The target is magnesium-dependent phosphatase 1-like isoform X1 from Planococcus citri.

Target sequence: MSYNEKLIVFDLDYTLWPLHVDECATPFSTNQQNRAVMDNFGRVCYLYSDTLKILSFLKKKNYTIAIASRAENICGSYQLLQLFGIADYFRYKEIYPGSKVQHFTVLRAKSNVDYKDIIFFDNDGRNIRDVQKLGVNCVLLTEEISFKFILSILNPKKKK

Starting minibinder: MVTVKDLRKAPKEKKKEMSELMGMPEDAVEYMYKNLSDELVLKNINSLPEESKKKIEEVAEEVKQ

Every structure and outcome below is a model's prediction, and none has been checked at the bench.

## Mutant 1: Leu40

The starting design is the incumbent, and the edit is leucine 40 to phenylalanine. Leu40, in the binder's fourth helix, rests against target Glu72. The predicted effect is that binding gets much weaker. Phe40 still touches Glu72, so no lost contact explains this, though a rigid ring may fit less comfortably than leucine.

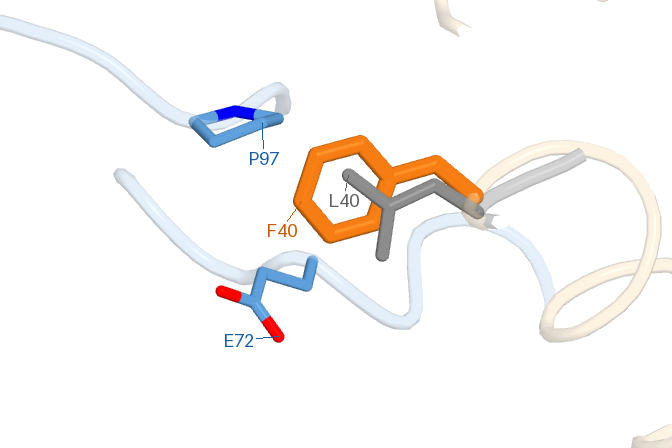
Leucine 40 to phenylalanine near target Glu72 and Pro97, with the old side chain gray, the new one orange and target residues blue. In every panel, a dashed line is a polar contact in that particular model; the discussion ignores those that don't recur across predictions.

## Mutant 2: Leu40

Next is leucine 40 to valine, at the same contact with target Glu72. This edit sharply weakens predicted affinity, and the binder has no reliable placement. With larger and smaller hydrophobic residues both faring badly, the position seems to need leucine's particular reach and shape.

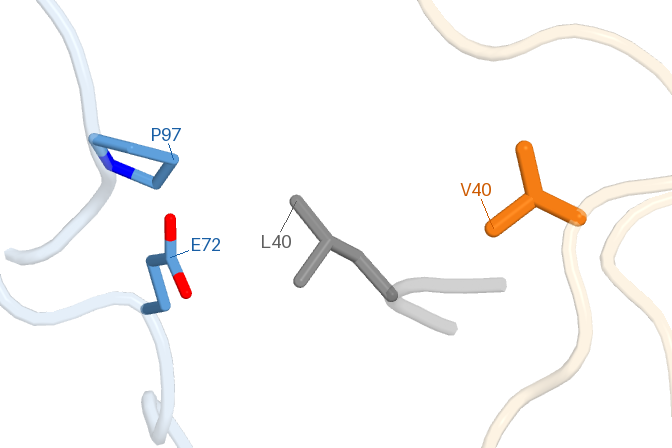
Leucine 40 to valine, overlaid on the earlier pose, with target Glu72 and Pro97.

## Mutant 3: Ala28 and Tyr31

The edits are alanine 28 to lysine and tyrosine 31 to leucine, both in helix 3. Ala28 sits against target Tyr78, and Tyr31 against target Tyr96. If these edits were made, binding would be expected to suffer badly. No trustworthy pose emerges. A long, charged lysine could crowd alanine's spot, or leucine could be a poor substitute for an aromatic ring.

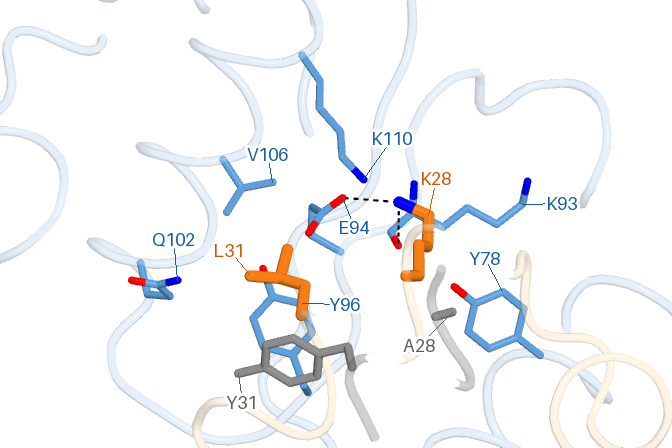
Alanine 28 to lysine and tyrosine 31 to leucine, with target residues including Tyr78 and Tyr96.

## Mutant 4: Tyr31 and Lys43

Here we have tyrosine 31 to lysine and lysine 43 to arginine. Tyr31 leans on target Tyr96, while Lys43 in helix 4 forms a salt bridge with target Glu72. This form is predicted to perform far worse than the incumbent, and its docking is uncertain. Arginine keeps the positive charge, so I suspect the lost ring, although neither edit is tested alone.

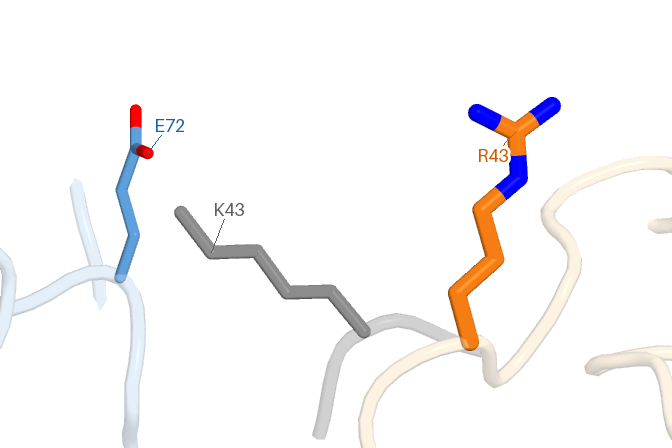
Lysine 43 to arginine, overlaid on the earlier pose, with target Glu72.

## Mutant 5: Asn44 and Ser47

This mutant combines asparagine 44 to tyrosine with serine 47 to lysine, both in helix 4. Asn44 hydrogen-bonds to the target backbone at Glu72, Ile74 and Cys75. Ser47 bonds to target Asn73 and, through its own backbone, to Gln79. The modelled grip loosens drastically, leaving no dependable pose. A compact amide can both donate and accept hydrogen bonds against a backbone, and two much longer side chains probably cannot reproduce this close-fitting network.

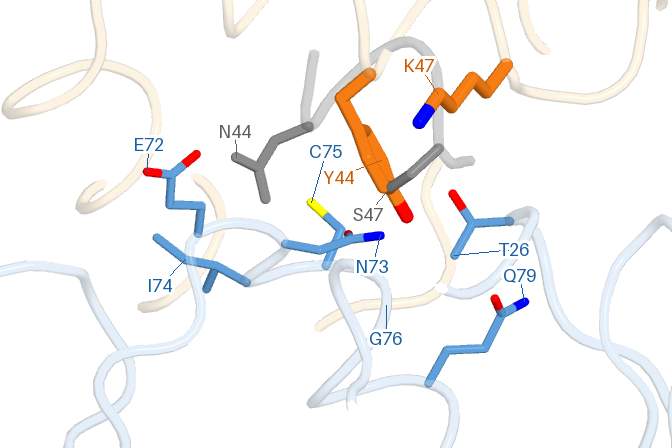
Asparagine 44 to tyrosine and serine 47 to lysine, with target residues including Glu72, Asn73, Ile74, Cys75 and Gln79.

## Mutant 6: Ala28 and Pro49

The edits are alanine 28 to phenylalanine and proline 49 to alanine. Ala28 touches target Tyr78, and Pro49, in the loop after helix 4, meets target Pro27. The predicted effect is that binding becomes much weaker. Phe28 contacts target Ile74 and Tyr78, and Asn44 also settles against Ile74, but Ala49 only grazes Pro27. The added bulk may strain the fit, or the loop may miss proline's rigidity.

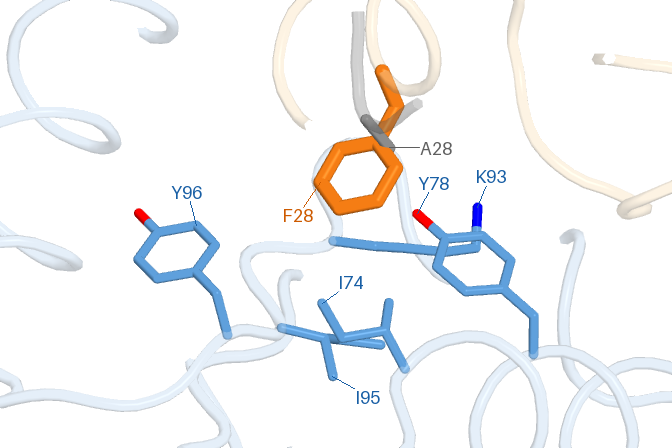
Alanine 28 to phenylalanine, with target residues including Ile74 and Tyr78.

## Mutant 7: Ile45 and Pro49

Now take isoleucine 45 to leucine and proline 49 to aspartate. Ile45 in helix 4 has no stable target contact, while Pro49 touches target Pro27. The pair leaves predicted affinity about as is, so the incumbent stays. Neither new residue holds the target, but binder Met22, Asn44 and Ser47 gain contacts with target Cys75, Ile74 and Thr26, respectively. Pro49 looks replaceable, which shifts suspicion in the previous mutant toward Phe28.

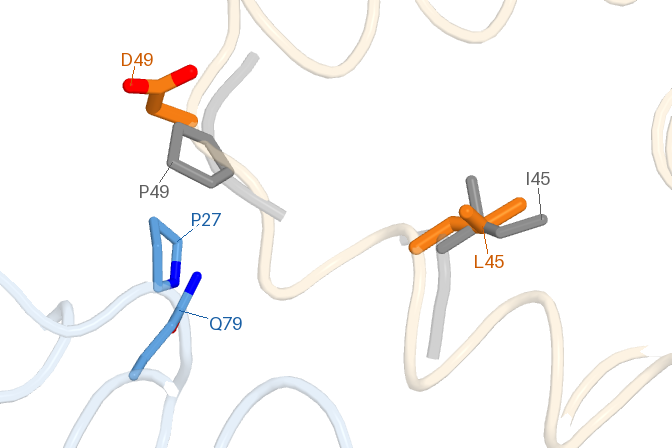
Proline 49 to aspartate and isoleucine 45 to leucine, with target Pro27 and Gln79.

## Mutant 8: Leu36 and Ser47

The edits are leucine 36 to proline and serine 47 to asparagine. Leu36, in the loop between helices 3 and 4, lies against target Pro97, and Ser47 bonds to target Asn73 and Gln79. With these edits, binding is expected to be severely compromised. Pro36 loses touch with the target, and Asn47 trades serine's hydrogen bonds for one to target Thr26. Leu40 reaches target Pro97 and Asn44 reaches Ile74, apparently without making up for those losses.

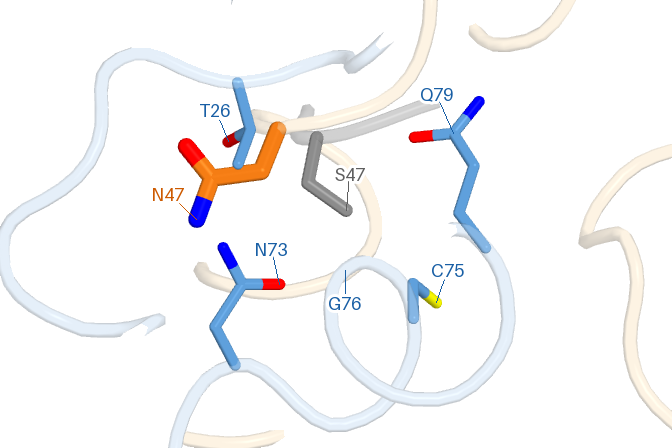
Serine 47 to asparagine, with target residues including Thr26, Asn73 and Gln79.

## Mutant 9: Glu17

The single edit is glutamate 17 to leucine, at a helix 2 position with no lasting target contact. This form is predicted to outperform the incumbent and replaces it. Leu17 also stays off the target, but binder Met22 now meets target Cys75. The benefit is presumably indirect, perhaps from leucine steadying the helix and the stretch that follows.

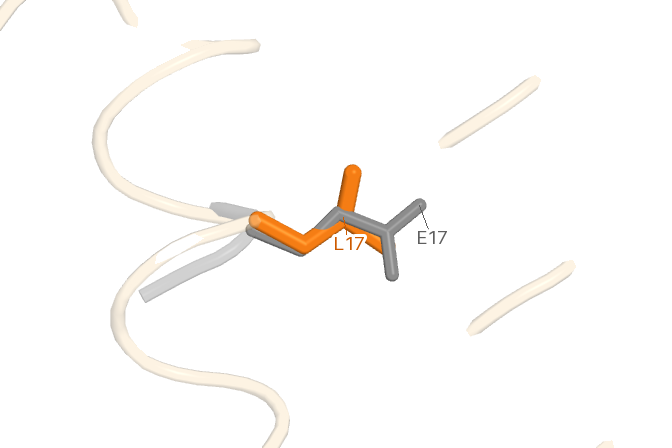
Glutamate 17 to leucine, with no target residue close enough to draw.

## Mutant 10: Met24 and Val41

With Leu17 in place, the edits are methionine 24 to valine and valine 41 to phenylalanine. Met24, in the loop before helix 3, covers target Ile74, Cys75 and Tyr78, while Val41 in helix 4 makes no steady contact. The predicted grip tightens, and both edits carry forward.

Val24 keeps Cys75 and Tyr78, and binder Tyr31 and Met32 take over Ile74. Phe41 stays off the target, and binder Asp27 ends up near the like-charged target Glu94. The shorter valine may let helix 3 close in, or Phe41 may improve the binder's own packing.

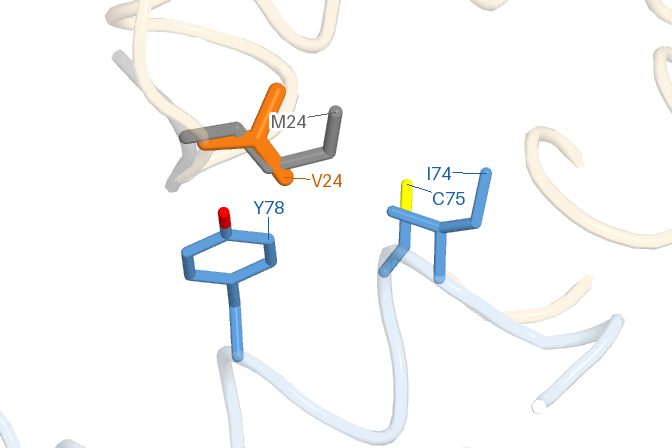
Methionine 24 to valine, with target Ile74, Cys75 and Tyr78.

## Mutant 11: Met18 and Asn46

The edits are methionine 18 to leucine and asparagine 46 to aspartate. Met18 in helix 2 does not engage the target, and Asn46 in helix 4 only brushes target Thr26. Binding is predicted to get neither stronger nor weaker, so neither edit is kept. The contacts are unchanged, as you might expect from similarly sized replacements outside the main interface.

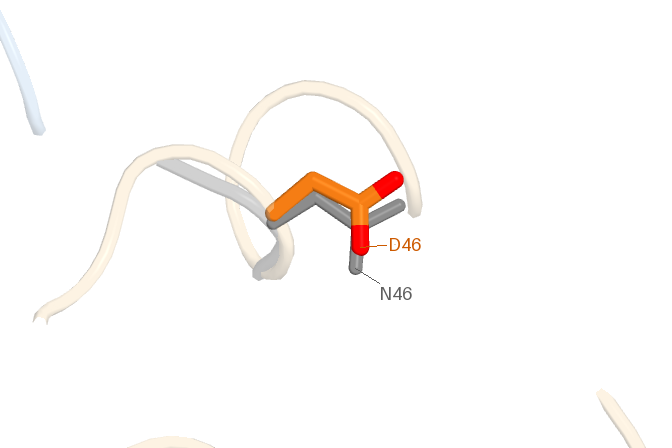
Asparagine 46 to aspartate, with no target residue close enough to draw.

## Mutant 12: Met32 and Glu51

Next come methionine 32 to isoleucine and glutamate 51 to lysine. Met32 in helix 3 touches target Ile74 and Cys75, and Glu51 in helix 5 has no regular partner on the target. Predicted affinity stays about the same, as does the incumbent. Ile32 keeps only Ile74, and Lys51 finds no partner either. One hydrophobic contact may be enough at position 32, unless the edits offset each other.

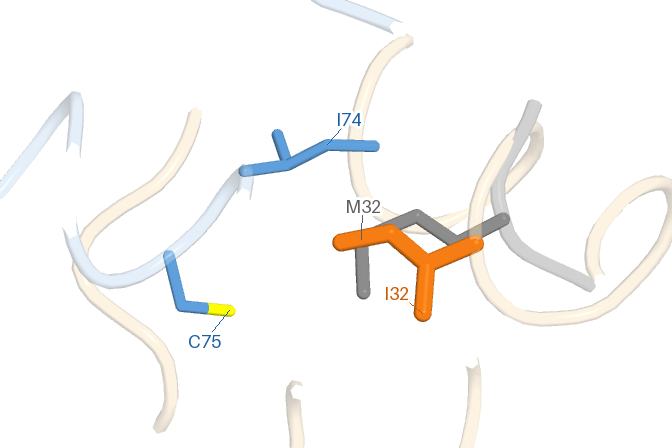
Methionine 32 to isoleucine, with target Ile74 and Cys75.

## Mutant 13: Val24 and Leu48

The edits are valine 24 to isoleucine and leucine 48 to valine. Both loop residues touch target Cys75, and Val24 also touches Tyr78. If these edits were made, binding would be expected to stay essentially untouched, and neither is adopted. Ile24 keeps both partners, while Val48 only skims target Pro27, Cys75 and Gln79. Met32 loses its contacts, and Ser47 gains a hydrogen bond to target Thr26. This patch seems to tolerate some aliphatic reshuffling.

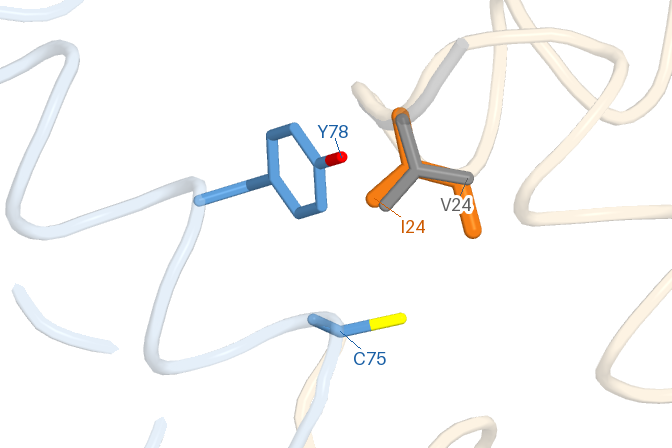
Valine 24 to isoleucine, with target Cys75 and Tyr78.

## Mutant 14: Val2 and Ile45

This one pairs valine 2 to isoleucine, near the binder's N-terminus, with isoleucine 45 to leucine. Neither original residue contacts the target consistently. The computed performance is on a par with the incumbent, which stays. The replacements make no steady contacts either, and are probably too conservative to disturb the fold.

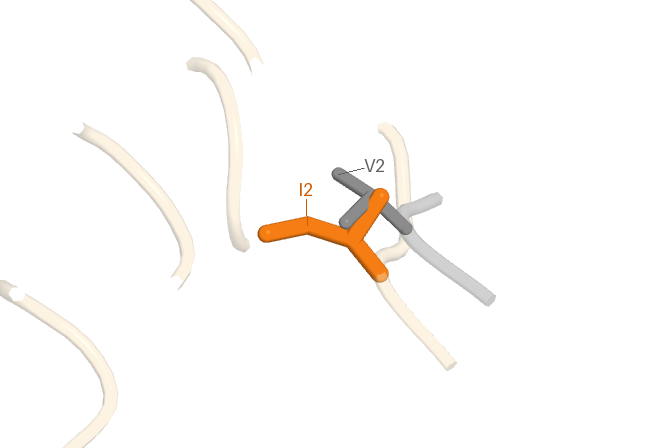
Valine 2 to isoleucine, with no target residue close enough to draw.

## Mutant 15: Ala28 and Leu36

The edits are alanine 28 to asparagine and leucine 36 to valine. Ala28 now only grazes target Tyr78, and Leu36 lies against target Ile74 and Pro97. The modelled grip loosens. Asn28 touches target Ile74 and hydrogen-bonds to Tyr78 and the Ile95 backbone, but Val36 loses both partners. The new bonds may not repay the lost hydrophobic packing, or position 28 may simply need to stay small.

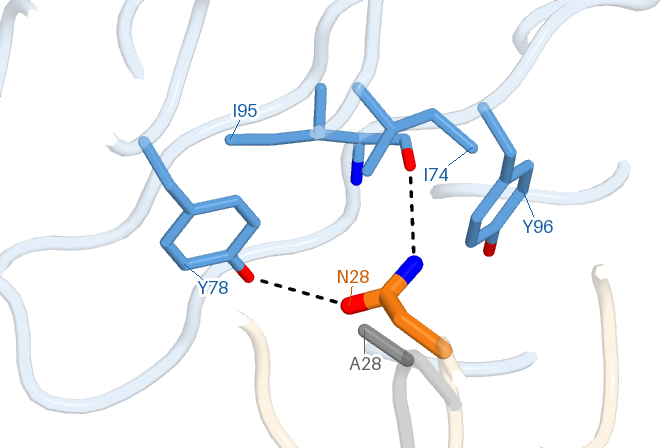
Alanine 28 to asparagine, with target Ile74, Tyr78, Ile95 and Tyr96.

## Mutant 16: Pro11 and Glu51

The edits are proline 11 to leucine, in helix 1, and glutamate 51 to lysine. Neither original residue has a stable target contact. The predicted effect is that binding gets stronger, and this becomes the incumbent. Both new residues stay off the target and binder Met22 loses target Cys75, so contacts do not explain the gain. Leucine may favor the helix more than proline does, but the earlier neutral mutant with Lys51 also changed Met32, so the credit stays unassigned.

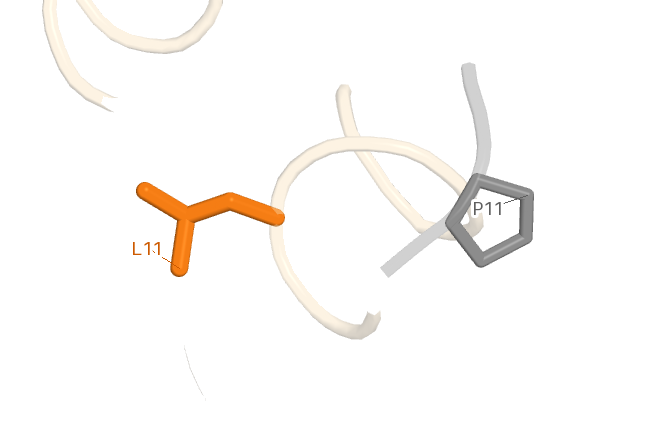
Proline 11 to leucine, with the old binder overlaid on the new pose and no target residue close enough to draw.

## Mutant 17: Lys43

The edit is lysine 43 to tyrosine. In the incumbent, Lys43 only brushes target Asp22, Glu72 and Asn73. Predicted affinity is left about as is, and the edit is not kept. Tyr43 hydrogen-bonds to the target's Asp22 backbone and lies against Glu72 and Asn73. Ser47 gains a bond to target Thr26, while Asn44 loses its packing on Asn73, so the changes may cancel.

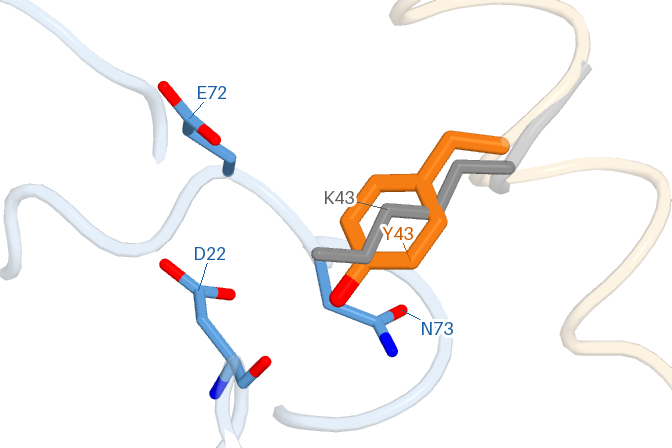
Lysine 43 to tyrosine, with target Asp22, Glu72 and Asn73.

## What the predictions favor

The best design is mutant 16, predicted to bind far better than the start, with a confidently modelled interface. It carries Leu11, Leu17, Val24, Phe41 and Lys51, of which only Val24 steadily touches the target.

Final sequence: MVTVKDLRKALKEKKKLMSELMGVPEDAVEYMYKNLSDELFLKNINSLPEKSKKKIEEVAEEVKQ

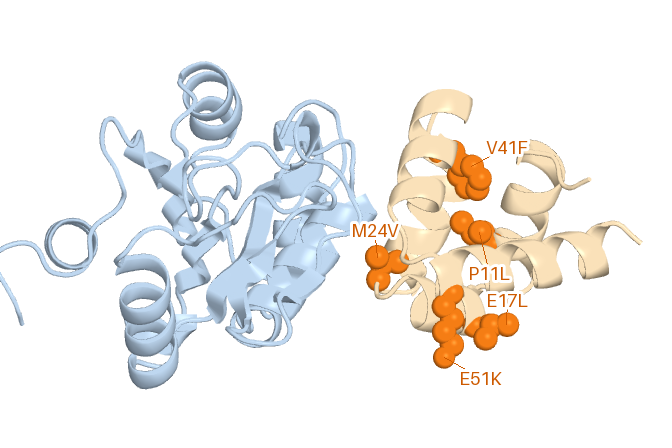
The final complex, with the target pale blue, the binder pale orange and the side chains that differ from the start as orange spheres.

The predictions favor hydrophobic cover over target Ile74, Cys75 and Tyr78, supplied by binder Val24, Pro25, Met32 and Leu48, with some freedom among aliphatic residues at 24, 32 and 48. They also favor an aromatic Tyr31 against target Ile74, Tyr96 and Pro97, a full-length Leu36 against Ile74 and Pro97, and leucine at 40 against Glu72.

The polar contacts appear to need compact side chains: Asn44 for the target backbone at Glu72, Ile74 and Cys75, and Ser47 for target Asn73 and Gln79. Binder Asp27 forms a salt bridge with target Lys110, though it is never varied. Positions 43 and 49 look more forgiving, and edits away from the interface are worth exploring.

The clearest thing to avoid is resizing Leu40. On the weaker evidence of paired edits, the predictions also discourage enlarging Ala28 or replacing Tyr31, Leu36, Asn44 or Ser47, even when the replacement adds contacts.